# Designing a minibinder against the SBT2.2 Inhibitor I9 domain

The target was the Inhibitor I9 domain of subtilisin-like protease SBT2.2 from Arabidopsis thaliana.

Target sequence: VYIVTLRQASSLHLFQQEAEEVKRVRDQSKHGDTSKFTRPKLQPRNISRSRYWRSRRSAIAQAHDSLLRNALKGEKYIKLYSFHYLINGFAVFVSSQQAETLSRRREVANIVLDFSVRTA

Starting binder sequence: MALSSRGGPGSVPKEEIVYAVMELGLYYFMYRNEDSDENKAAIVRSYNRGIRRIARRLNLRPSIIRAYAEELIDRARRQQ

Predicted structure:
């Protein structure tokens, strides 16, 4: 099983970028009464309940399926997971040759067979 | 069969651990956007509760869950 990391932003990175842009625009347009225009803070409950975040998750997963279909046209593979919150990527069961094919796609930042973490 | 070959009995496949800890990224981004020390501390407590909850669900040591979460957060930091 390979873990593929894409160069495209995760859903949380996109949210952070949007929040920073809204803040920049507000700071340039200072008003006396801005209480009505406060941006909702990122909260776990808002994300789990939001149709927007569910739609964004679905769009990211569809992009993963599209990438696999286009890169491995006509070949067998099994996508196990799509990752979208903290990283944009997926876990896939493919041959080493198929992993090499995926690695040549410009969307792909990294592919690892053995995801390593620091244990000490 | 193929399901039993996921690293043997009592072991959880790495991709499943990665998938389980993804939601903890929420607390990382909340922490980054919080100015209050009190609220930052509350976010850290929620993160630690989340680690323990995932560890119980997967029957793994909390230290293993923490290591995966920290690695994924570190990778996210390197992207921006």
């Amino acid at each position: 099983v390979y873990i593929v990391t894409l160069r495209q932003a995760s859903s949380l990175h996109l949210f952070q970028q949007e929040a920073e842009e809204v803040k920049r625009v507000r700071d340039q347009s200072k008003h006396g009464d801005t209480s009505k225009f406060t941006r909702p803070k990122l909260q776990p409950r808002n994300i789990s309940r939001s149709r927007y975040w569910r739609s964004r998750r679905s769009a990211i997963a569809q992009a993963h399926d599209s990438l696999l279909r286009n890169a491995l046209k006509g070949e067998k593979y099994i996508k196990l997971y799509s990752f979208h919150y903290l990283i944009n990527g997926f876990a896939v069961f493919v041959s080493s040759q198929q992993a090499e094919t995926l690695s040549r796609r410009r969307e792909v930042a990294n592919i690892v067979l053995d995801f390593s973490v620091r244990t000490a | 069969m193929a399901l039993s070959s996921r690293g043997g009995p009592g072991s959880v496949p790495k991709e499943e651990i990665v998938y389980a800890v993804m939601e903890l990224g929420l607390y990382y981004f909340m922490y980054r956007n919080e100015d209050s020390d009190e609220n930052k501390a509350a976010i850290v407590r929620s993160y630690n509760r989340g680690i323990r909850r995932i560890a119980r669900r997967l029957n793994l040591r909390p230290s293993i869950i923490r290591a995966y979460a920290e690695e994924l957060i570190d990778r996210a930091r390197r992207q921006q």

All structures and binding outcomes here were computed, and none was checked by experiment.

## 1. E16W/M22L/A67E

In the starting binder, E16 grazed target Y81, M22 lay against target F83, L86 and I87, and A67 touched target V117. Together, the changes were predicted to be severely damaging.

No reliable binding pose emerged. A new charge beside a valine or the bulk of tryptophan may have interfered, but their effects could not be separated.

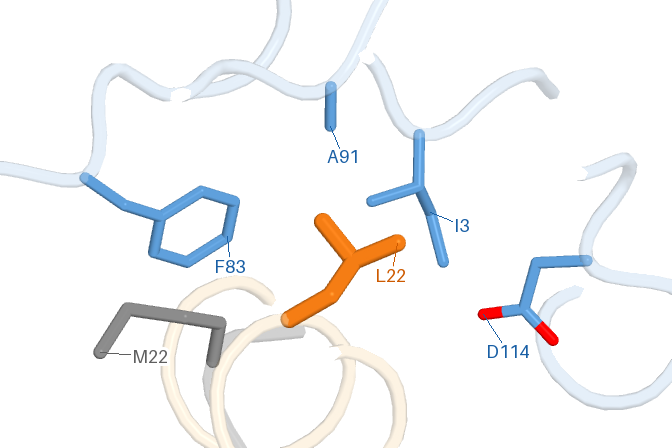
M22L near target I3, F83, A91 and D114, with the old binder overlaid on the new pose (old side chain gray, new orange, target blue). Throughout, dashed lines are the polar contacts of just the one model drawn; some don't hold up in repeat predictions, and the text doesn't count them.

## 2. E15A/V18I/G25I

Binder E15 rested on target V1, L80, Y81 and A91, V18 met target I3, F83 and F115, and G25 skimmed target L12 and L86. Predicted affinity was far lower than for the parent sequence.

The binder could not be placed with confidence. Isoleucine may have needed more room than glycine had left, although that change was not isolated.

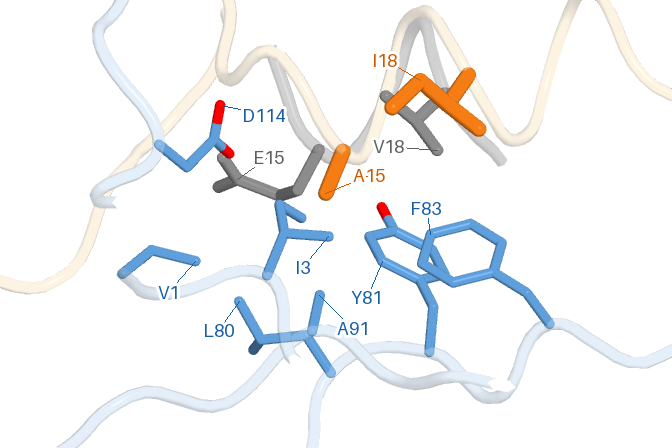
E15A/V18I with target I3, Y81, F83 and A91.

## 3. L26Y/A67M/E71N

Binder L26 touched target I47, while on helix 3, A67 met target V117 and E71 met target F115 and V117. This design was predicted to diminish binding sharply.

There was no trustworthy pose from which to read contacts. Crowding by the two larger side chains was one possible cause.

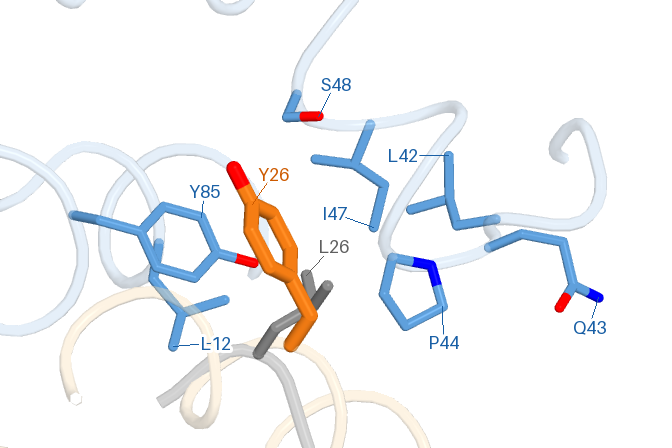
L26Y with target L42, P44, I47 and Y85.

## 4. E16V/L26F/E71M

Binder E16 lay at the edge of target Y81, L26 against target I47, and E71 across target F115 and V117. Replacing them was predicted to be highly damaging, so the starting binder remained the parent sequence.

The pose was again uncertain. Designs 3 and 4 both made binder position 26 aromatic and removed E71, which cast suspicion on both changes.

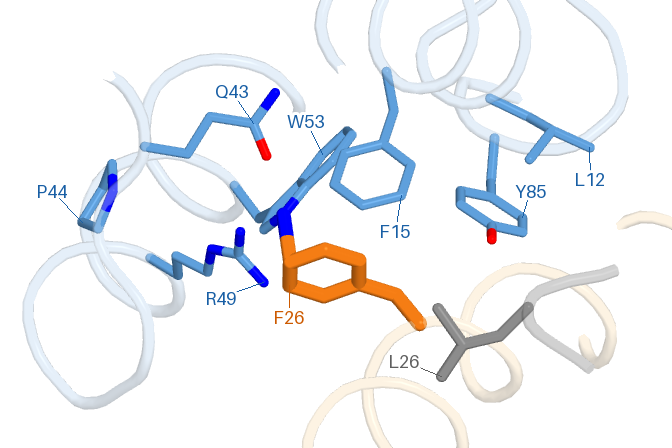
L26F with target P44, W53 and Y85.

## 5. P13S/E15A/M22E

Binder P13 had no lasting target contact, E15 lay on the patch around target Y81, and M22 covered target F83, L86 and I87. The combination was predicted to boost binding and became the parent sequence.

The binder shifted its pose. Its E22 lay against target F83 and Y85 and hydrogen-bonded to the backbone of target H84, Y85 and L86. A carboxylate can accept bonds from several backbone NH groups, which probably suited this loop despite its hydrophobic side chains.

Binder A15 fitted against target I3 and Y81, with its backbone bonded to target D114, while S13 made only glancing contacts. Binder G10 and V12 gained backbone pairing with target T119 and V117, respectively, as in a β-sheet, and binder A67 left target V117. No change could be credited alone, but the return of E15A showed that a change from an unfavorable combination could work in other company.

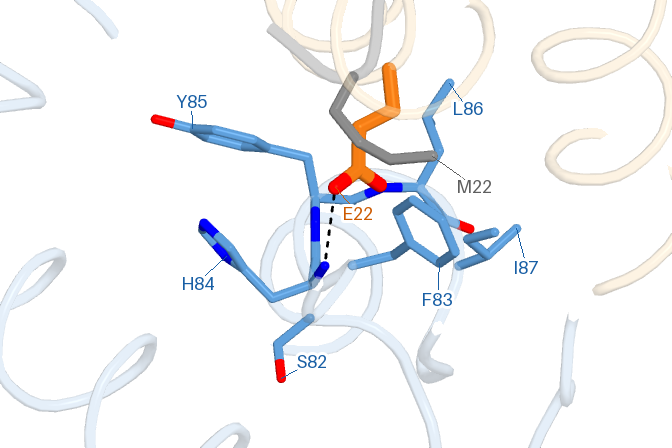
M22E with target F83, H84, Y85, L86 and I87.

## 6. R6T

Binder R6 sat in a loop without a steady target partner. Its replacement was predicted to be tolerated, with no clear gain, and was not carried forward.

T6 was equally unengaged, which probably explained the result, although a few contacts appeared elsewhere.

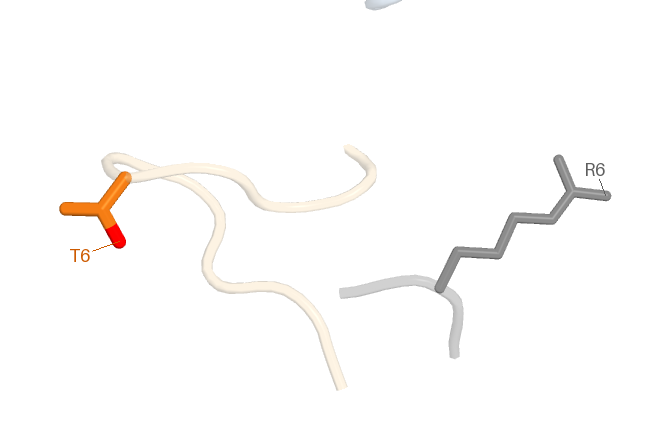
R6T, with the old binder overlaid on the new pose and no target residue near enough to draw.

## 7. G10N/V12I/Q79Y

Binder G10 and V12 paired with the backbone of target T119 and V117, and Q79 on helix 3 hydrogen-bonded to target H13. Predicted affinity was about level, and the parent sequence stayed.

Both pairings survived, as main-chain bonds often do when side chains change. Binder I12 added packing with target V117 and T119, and Y79 bonded to the backbone of target R7 and A9. Extra contacts thus did not guarantee a better prediction.

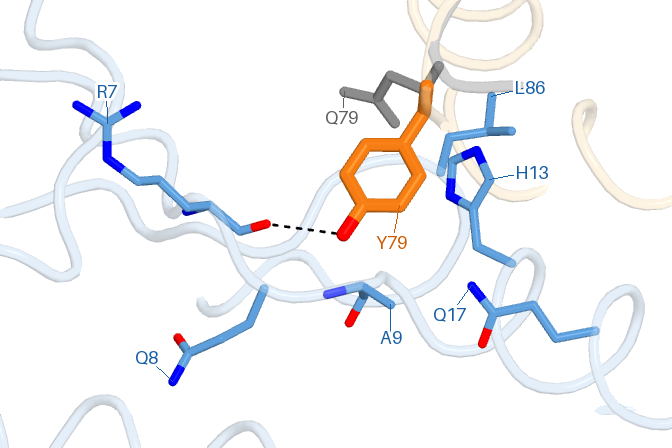
Q79Y with target R7, A9 and H13.

## 8. E22K/F29E/R66F

Binder E22 held the backbone of target H84 to L86, F29 nestled among target L12, H13, Q16 and L86, and R66 had no stable contact. A large drop in binding was predicted.

No dependable pose remained. Lysine cannot accept hydrogen bonds as glutamate does, and F29E put charge where a ring had packed, so either could have been responsible.

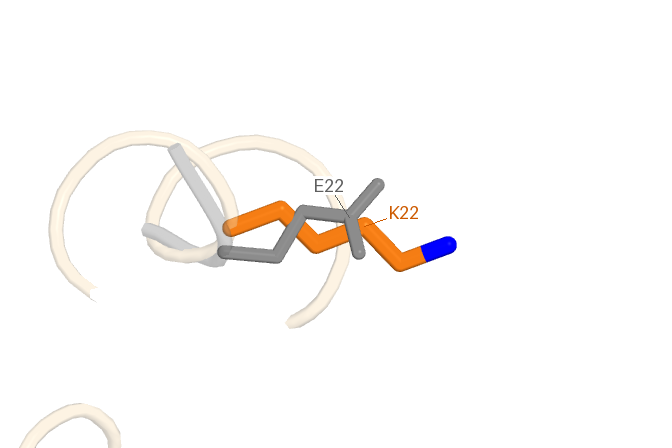
E22K, with the old binder overlaid on the new pose and no target residue within drawing range.

## 9. A15E/E22K/R61P

Binder A15 touched target I3 and Y81, E22 engaged the target loop, and R61 brushed target A120. These changes were predicted to diminish binding greatly.

The complex was too uncertain to interpret. E22K, shared with design 8, was the natural suspect, though restoring the larger E15 or stiffening a loop with proline might also have hurt.

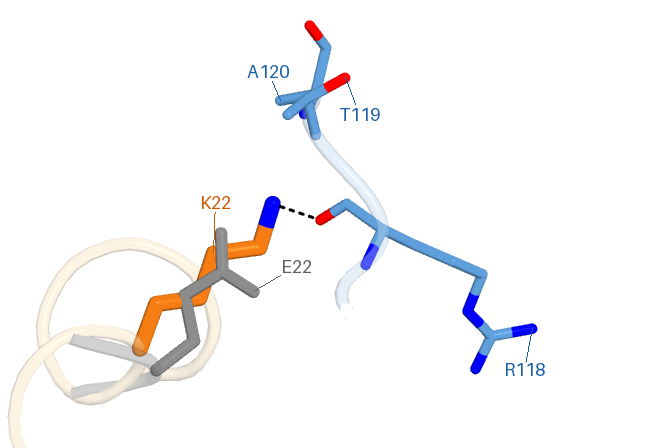
E22K near target R118, T119 and A120, with the old binder overlaid on the new pose.

## 10. G10R/E22Q/L26I

Binder G10 paired with target T119, E22 bonded to target H84 through L86, and L26 contacted target L42, P44 and I47. The set was predicted to be tolerated but did not displace the parent sequence.

Binder R10 kept the pairing, I26 occupied the same patch, and Q22 bonded to the backbone of target L86 and I87. This suggested that accepting hydrogen bonds mattered more at position 22 than carrying negative charge.

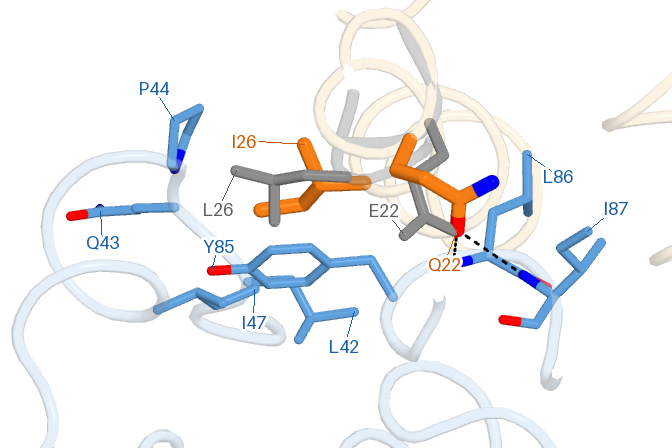
E22Q/L26I with target P44, I47, Y85, L86 and I87.

## 11. P9L/G10S/L60V

Three binder loop residues met target T119: P9 and G10 through backbone hydrogen bonds, and L60 through packing. Predicted affinity was lower, and the changes were dropped.

Binder S10 stayed paired, but L9 and V60 scarcely reached target T119. Although binder G8 gained bonds, N59 lost its contact with target T119 and E22 its bond to target L86. The losses may have outweighed the gains.

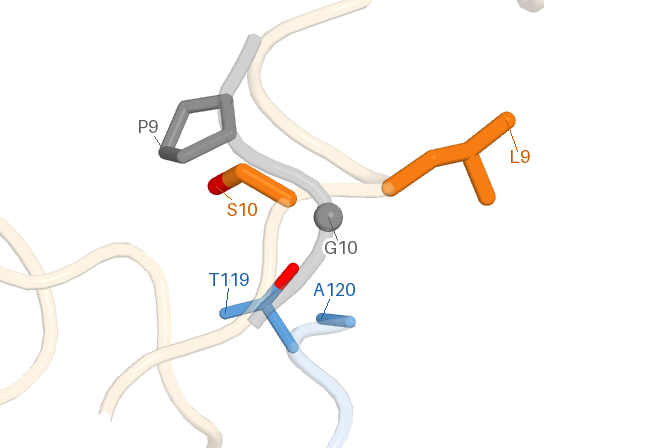
P9L/G10S with target T119 and A120.

## 12. K14H

At the start of helix 1, binder K14 lay against target I3 and F115, and its backbone bonded to target D114 and F115. This single change was predicted to be advantageous and entered the parent sequence.

H14 kept the same contacts, so these did not explain the gain. A compact, mostly neutral ring may have suited the hydrophobic patch better than a flexible, charged lysine.

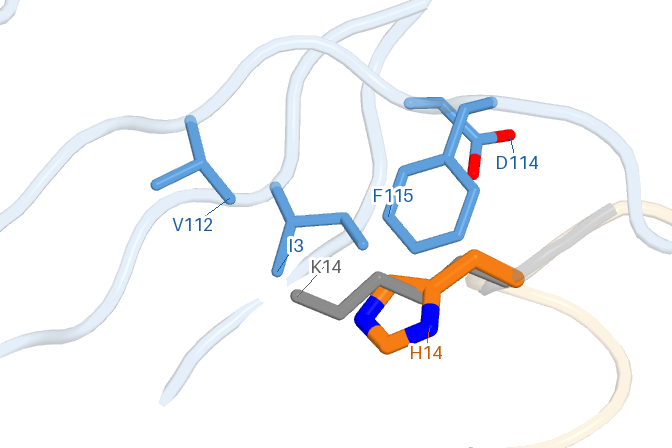
K14H with target I3, V112, D114 and F115.

## 13. V12M/Y19F/S46I

Binder V12 paired with target V117, Y19 lay on target Y81 and F83, and S46 on helix 2 just reached target P44. Predicted binding hardly moved, and the parent sequence was kept.

Binder M12 and F19 preserved their contacts, suggesting that the tyrosine hydroxyl was dispensable. Binder I46 settled against target L42 and P44, perhaps offset by M30 leaving target P44.

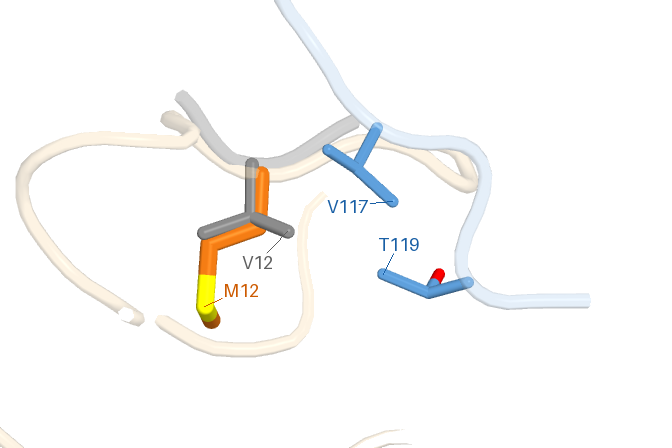
V12M with target V117 and T119.

## 14. R6T/V18I/M30Q

Binder R6 had no persistent contact, V18 touched target F83, and M30 spread over target L42, Q43, P44 and I47. Predicted affinity was slightly higher, and all three changes were retained.

Binder T6 remained free, I18 stayed on target F83, and Q30 only grazed target L42 and I47. R6T alone had been neutral, so fuller packing by I18 or a more polar position 30 might have helped, but the contacts did not settle it.

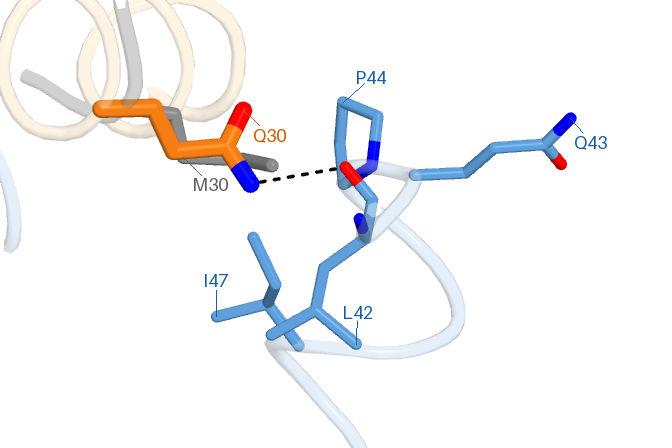
M30Q with target L42, Q43, P44 and I47.

## What the predictions favored

Design 14 was the best overall, with far higher predicted affinity than the start. It carried R6T/P13S/K14H/E15A/V18I/M22E/M30Q.

Final binder sequence: MALSSTGGPGSVSHAEIIYAVEELGLYYFQYRNEDSDENKAAIVRSYNRGIRRIARRLNLRPSIIRAYAEELIDRARRQQ

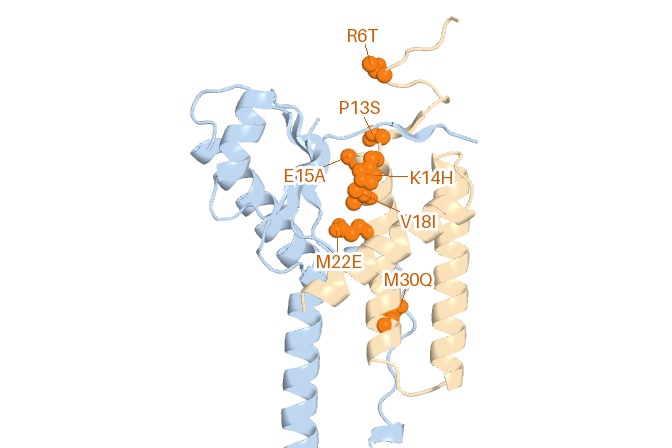
The final complex, with the target pale blue, the binder pale orange and side chains that differ from the start as orange spheres.

Binder helix 1 carried most of the interface. The predictions favored a hydrogen-bond acceptor, glutamate or glutamine, at position 22, facing the backbone of target H84 to I87. They preferred histidine to lysine at position 14, the only gain traced to a single change. The best design also had a small residue at 15, a branched aliphatic at 18 and an aromatic at 19 over target I3, Y81 and F83. Further along, an aliphatic residue at 26 met target P44 and I47, and phenylalanine at 29 met target L12 and F15.

Binder positions 10 and 12 supplied backbone pairing with target T119 and V117 and accepted several side chains. The predictions argued against lysine at binder position 22, aromatics at 26, glutamate at 29 and disturbing P9 and L60, although each of these warnings came from combined changes.